Student: The binder covers a patch of strands, helices and loops on chalcone--flavanone isomerase from Phaseolus vulgaris.

The target's sequence is: MATAPTITDVQVEFLHFPAVVTSPATAKTYFLGGAGERGLTIEGKFIKFTAIGVYLEDKAVASLATKWKGKPSEELINTLDFYRDIISGPFEKLIRGSKILQLSGTEYSRKVMENCVAHLKSVGTYGDAEAKGIEEFAEAFKKVNFPPGASVFYRQSPDGILGLSFSEDATIPGEEAVVIENKAVSAAVLETMIGEHAVSPDLKRSLASRLPAVLNGGIIV

The starting minibinder is: SRKDFSPELQEVAQTALQIFLADMREGAGLTGPDPAKALGLSDEEVIELFVRLAKLIENANYF

What is that surface like?

Tutor: The target's strands carry hydrophobic Leu40, Ile42 and Phe49, with Glu43 in an adjoining loop. A helix supplies Glu107, Tyr108, Lys111 and Asn115. Every structure and effect on binding here comes from computational prediction rather than measurement. Each design is compared with the template, the best one so far.

Student: What does F20V do in the binder's first helix?

Tutor: Predicted affinity is higher, so this becomes the template. The starting binder, with Phe20, cannot be placed reliably on the target, whereas Val20 rests against the target's Ile42 and Glu43. A compact hydrophobic side chain may fit where a ring is too bulky.

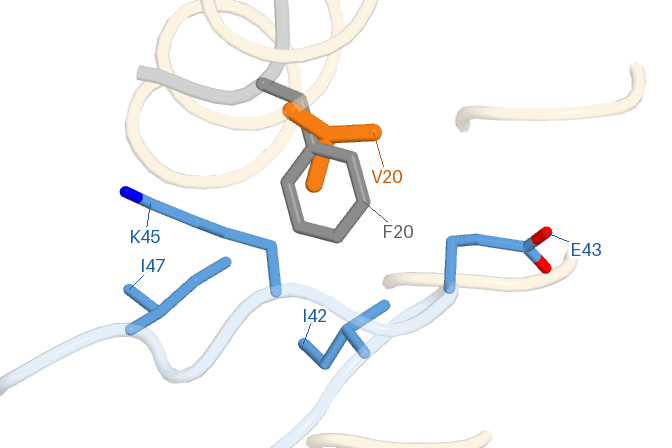
F20V beside target Ile42, Glu43, Lys45 and Ile47, with the old side chain gray, the new one orange and target residues blue. Only one of the repeated predictions is pictured each time, with dashes for its possible hydrogen bonds; the text counts only contacts that most of the models share.

Student: What about N61S/Y62Q, in the binder's tail?

Tutor: That design is predicted to bind far worse, and the template stays. Tyr62 lies against the target's Phe49 in the template, while Asn61 grazes target Arg38, Asn115 and Val199. After the replacements, no dependable pose remains. Losing the aromatic contact is a plausible cause, but the two changes are not separated.

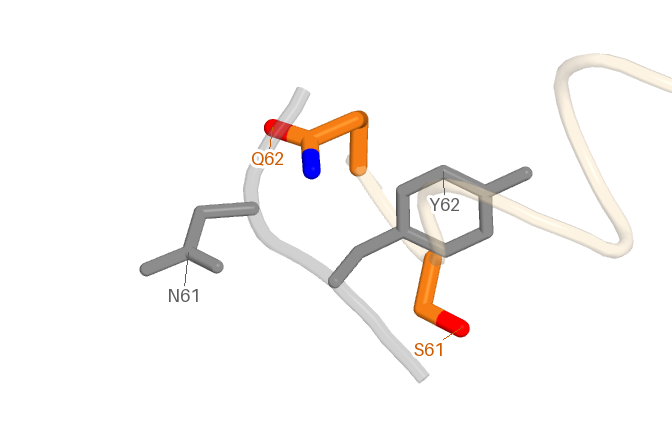
N61S/Y62Q, with the old binder laid onto the new pose and no target residue near enough to draw.

Student: And G27K/I57L, in the first and third helices?

Tutor: The modelled interaction gets much stronger, and both are carried forward. Gly27 has no stable contact, but Lys27 hydrogen-bonds to the backbone of target Gly44. Leu57 keeps isoleucine's contacts with target Ile42 and Phe49 and its backbone hydrogen bond to Lys111, while leaving Leu40. The binder's Asp23 loses a salt bridge to target Lys45. The new bond, leucine's shape or both may outweigh those losses.

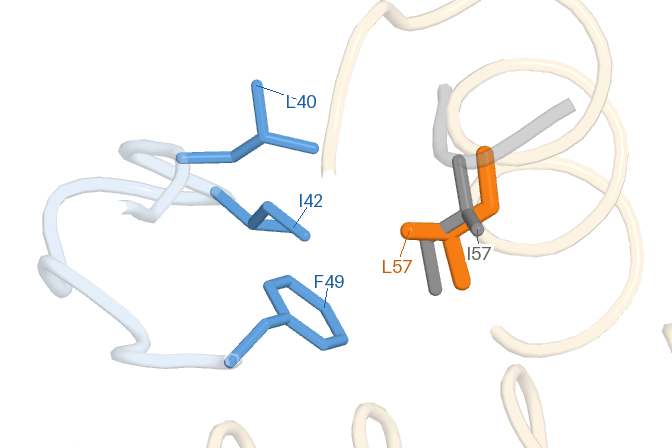
I57L with target Leu40, Ile42 and Phe49.

Student: How does V12Y/Y62W fare?

Tutor: Predicted affinity is far lower, so neither is kept. Val12, in the first helix, sits against target Phe49 and Leu103. Tyrosine leaves Phe49, reaches Glu107 and hydrogen-bonds to Ser104. At binder position 62, tryptophan keeps target Phe49 and adds Leu40 and Leu103, but gives up Lys111 and the hydrogen bond to Glu107. Enlarging two side chains around Phe49 may distort the fit despite the new contacts.

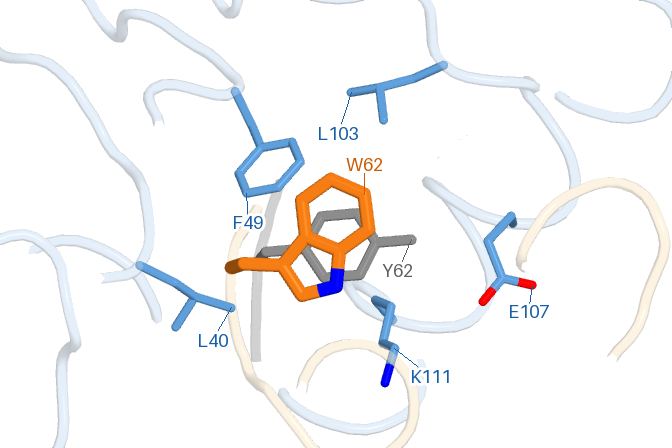
Y62W among target Leu40, Phe49, Leu103, Glu107 and Lys111.

Student: What happens with L56R, in the third helix?

Tutor: It is predicted to bind better and becomes the template. Leu56 touches only Ile42 on the target, while Arg56 spans Leu40 and Ile42, although binder Val20 slips off Ile42. Arginine's long hydrocarbon stem can cover hydrophobic surface while its charged tip stays in water, which may explain the gain.

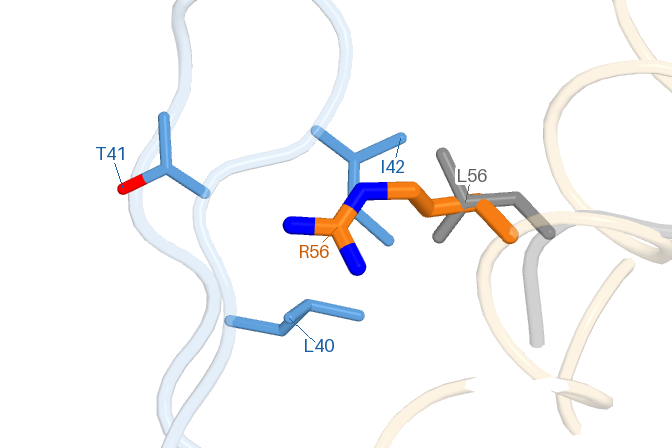
L56R next to target Leu40, Thr41 and Ile42.

Student: And L53V/F63V?

Tutor: Predicted affinity is much higher, and both join the template. Position 53, in the third helix, touches target Ile42 either way, and binder Val20 regains that contact. At the binder's end, Phe63 lies against target Tyr108, Lys111 and Val112. Val63 keeps the first two and adds a backbone hydrogen bond to Thr50. The smaller residue perhaps lets the tail settle against that strand, though either replacement could contribute.

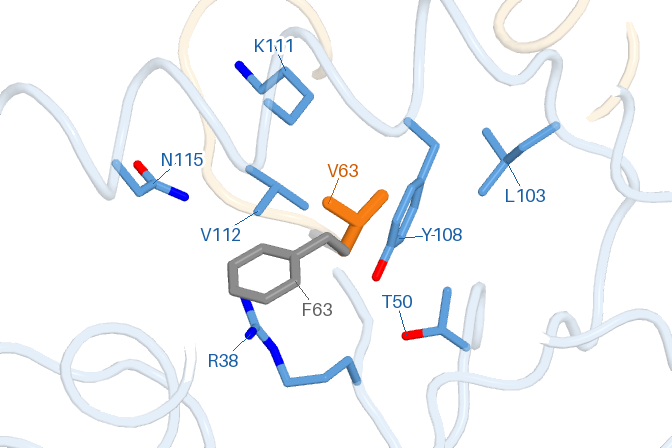
F63V with surrounding target residues, including Thr50, Tyr108, Lys111 and Val112.

Student: What comes of E11P/N61K?

Tutor: The modelled interaction gets far weaker, so the template stands. There, Asn61 hydrogen-bonds to target Arg38 and Asn115. Lys61 still touches Asn115 and Val199 but loses those bonds, and brings a positive charge near Arg38. In the first helix, Glu11 only brushes target Gln102 and Ser104, whereas Pro11 meets Arg110. That helix's contacts shift, with Val12 leaving target Phe49. Proline's tendency to disrupt helices and the lost bonds are both possible causes.

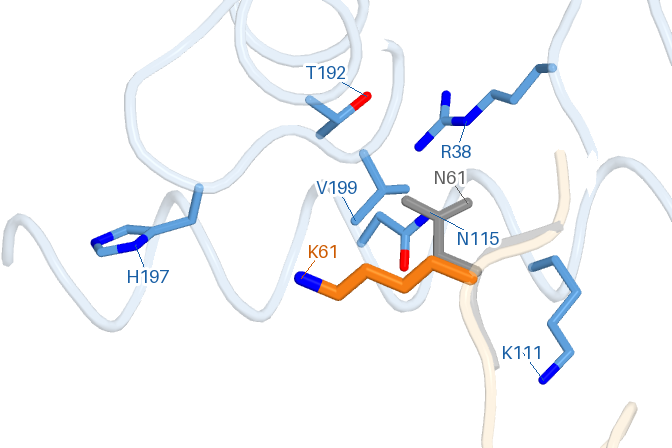
N61K near target Arg38, Lys111, Asn115 and Val199.

Student: What does E8L do?

Tutor: Predicted affinity is essentially unchanged, and Glu8 stays. Either side chain at this first-helix position rests on target Thr106, so hydrophobicity seems to add little. Binder Leu9 loses target Glu107, and Val63 loses its bond to target Thr50, without an evident net cost.

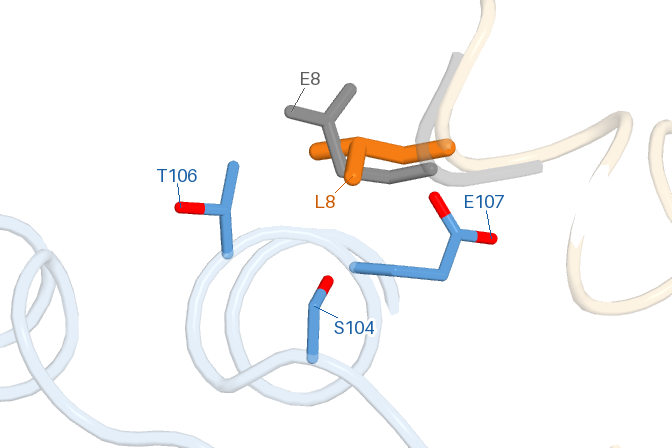
E8L beside target Ser104, Thr106 and Glu107.

Student: How about V63W?

Tutor: This design is predicted to bind worse and is set aside. Trp63 keeps target Tyr108 and Lys111 and adds Phe49, Leu103 and Glu107, but loses the backbone bond to Thr50. Binder Asn61 loses its side-chain bonds to target Arg38 and Asn115, gaining a backbone bond to the latter, and binder Leu57 loses its bond to Lys111. The large ring appears to rearrange the tail at its neighbours' expense.

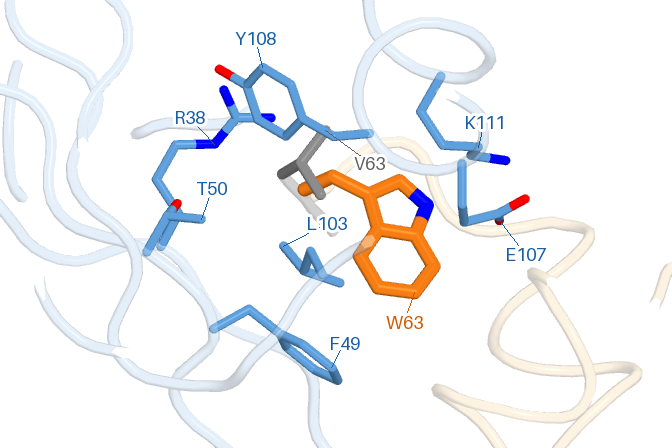
V63W among target Phe49, Thr50, Leu103, Glu107, Tyr108 and Lys111.

Student: And R56K/V63M?

Tutor: The modelled interaction stays about as strong, leaving the template in place. Lys56 keeps target Leu40 but loses Ile42 and the hydrogen bond that Arg56 now makes to the backbone of Thr41. Met63 preserves the bond to target Thr50 and the Tyr108 contact, exchanging Lys111 for Arg38, Val112 and Met193. Binder Asn61 stops packing against target Asn115 and Val199. Both replacements may be tolerated, or their effects may cancel.

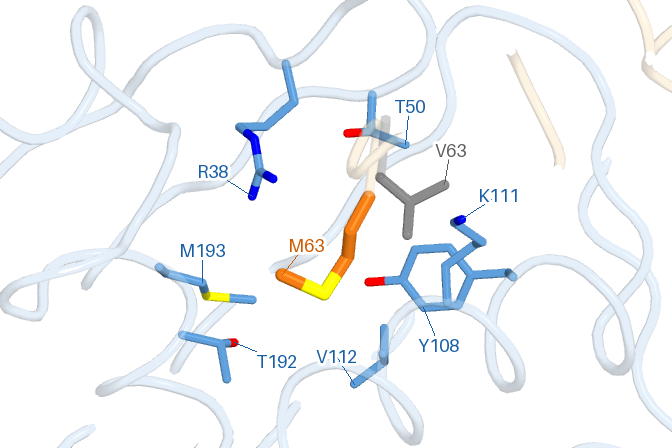
V63M with target Arg38, Thr50, Tyr108, Val112 and Met193.

Student: What is the result of E48Q/A60G?

Tutor: Predicted affinity is much lower, and neither is retained. Position 48, in the third helix, has no lasting target contact with either residue. In the tail, Ala60 touches target Leu40, a contact glycine loses while keeping the backbone bond to Lys111. The first helix shifts too, taking Val12 off target Phe49. A missing methyl group and a floppier tail could explain this, though E48Q cannot be excluded.

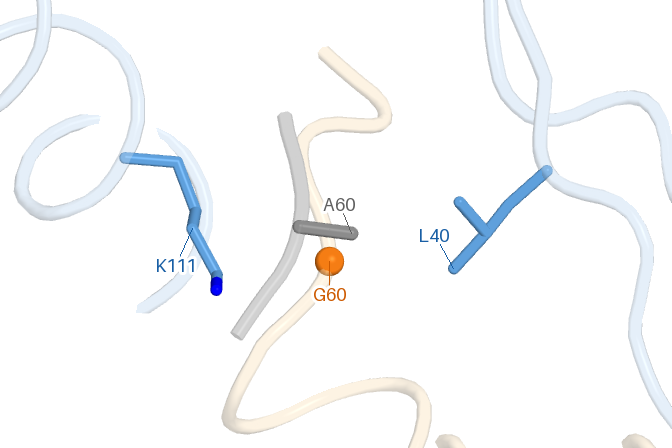
A60G beside target Leu40 and Lys111.

Student: And L57V?

Tutor: The modelled interaction gets slightly weaker, so Leu57 remains. Leucine packs against target Ile42 and Phe49, with a backbone bond to Lys111. Valine only skims that surface and loses the bond, probably because it is too short to sit snugly.

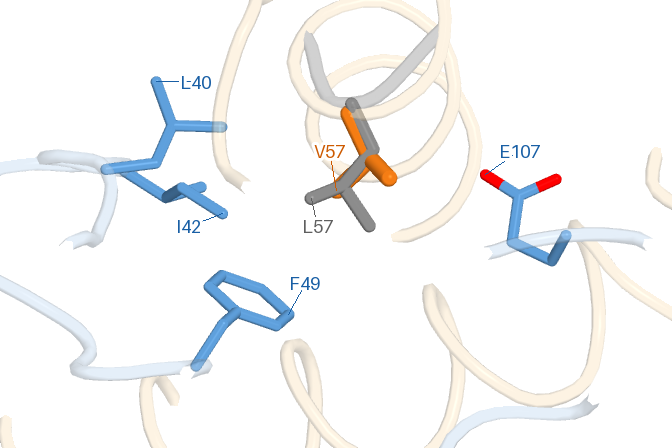
L57V facing target Leu40, Ile42, Phe49 and Glu107.

Student: Where does L49N/V63F land?

Tutor: It is predicted to bind worse, and the template holds. Leu49, in the third helix, leans on target Glu43, while asparagine finds no steady partner. Phe63 touches the same target residues as Trp63 and likewise lacks the Thr50 bond. Binder Lys27 also loses its bond to target Gly44. This fits a penalty for rings at position 63, although L49N may share responsibility.

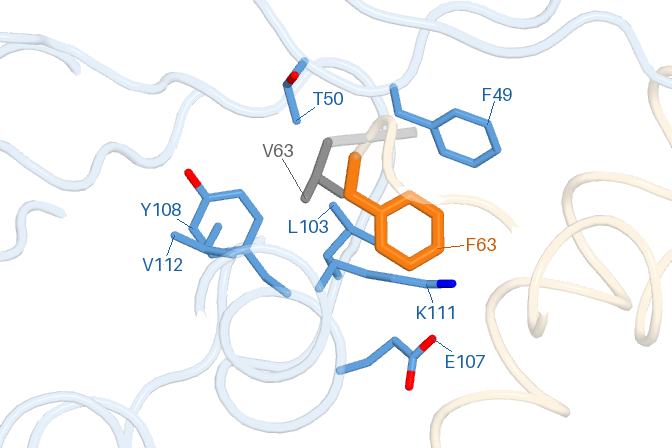
V63F among target Phe49, Thr50, Leu103, Glu107, Tyr108 and Lys111.

Student: What about E11T/L49Y?

Tutor: Predicted affinity is about level, so neither is adopted. Thr11, like glutamate, hardly reaches target Gln102, and Tyr49 keeps leucine's contact with target Glu43. Binder Lys27 and Asn61 lose hydrogen bonds to target Gly44 and Arg38, respectively. The contacts do not explain why that costs so little.

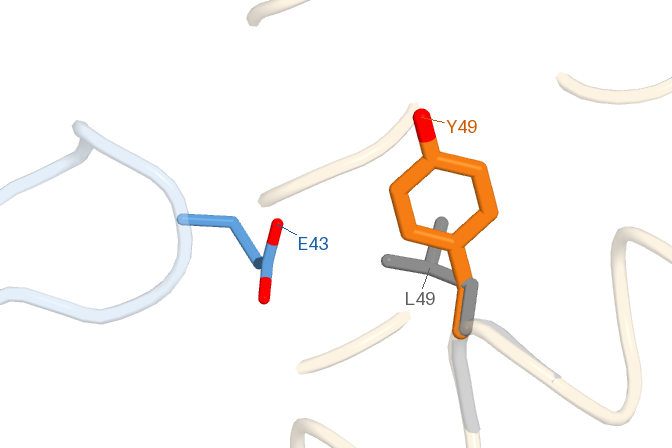
L49Y next to target Glu43.

Student: Which design is best overall?

Tutor: The one carrying F20V/G27K/L53V/R56 from L56R, together with I57L/F63V. It is predicted to bind far better than the start, with a confidently modelled interface.

Its sequence is: SRKDFSPELQEVAQTALQIVLADMREKAGLTGPDPAKALGLSDEEVIELFVRVAKRLENANYV

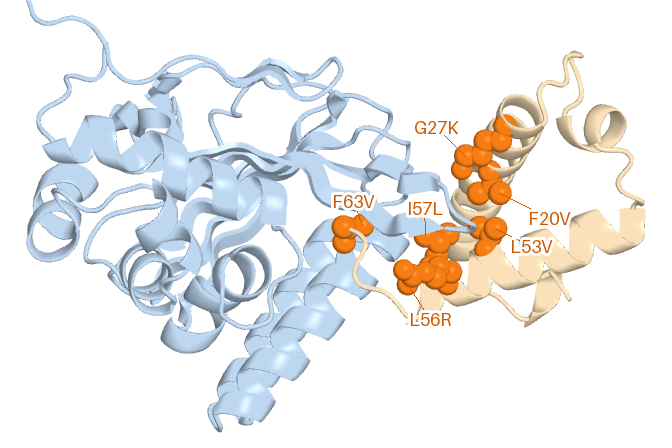
The whole final complex, with the target pale blue, the binder pale orange and side chains that differ from the start as orange spheres.

Student: So what does this target want from a binder?

Tutor: The predictions favor close hydrophobic cover over the target's Leu40, Ile42 and Phe49. The binder provides it with compact valines at 12, 20 and 53, leucine's reach at 57, arginine's long stem at 56 and alanine's methyl at 60. At the polar edge, binder Lys27 bonds to target Gly44, and binder Arg52 forms a salt bridge with target Glu43.

In the tail, they favor Asn61 for hydrogen bonds to target Arg38 and Asn115, Tyr62 for packing on target Phe49 while bonding to Glu107, and a nonaromatic residue such as valine at 63. They disfavor phenylalanine at 20, tryptophan at 63 and, mildly, valine at 57. Paired replacements also suggest avoiding larger rings at 12 and 62, proline at 11 and glycine at 60. On this surface, additional modelled contacts seem useful only when the surrounding fit survives.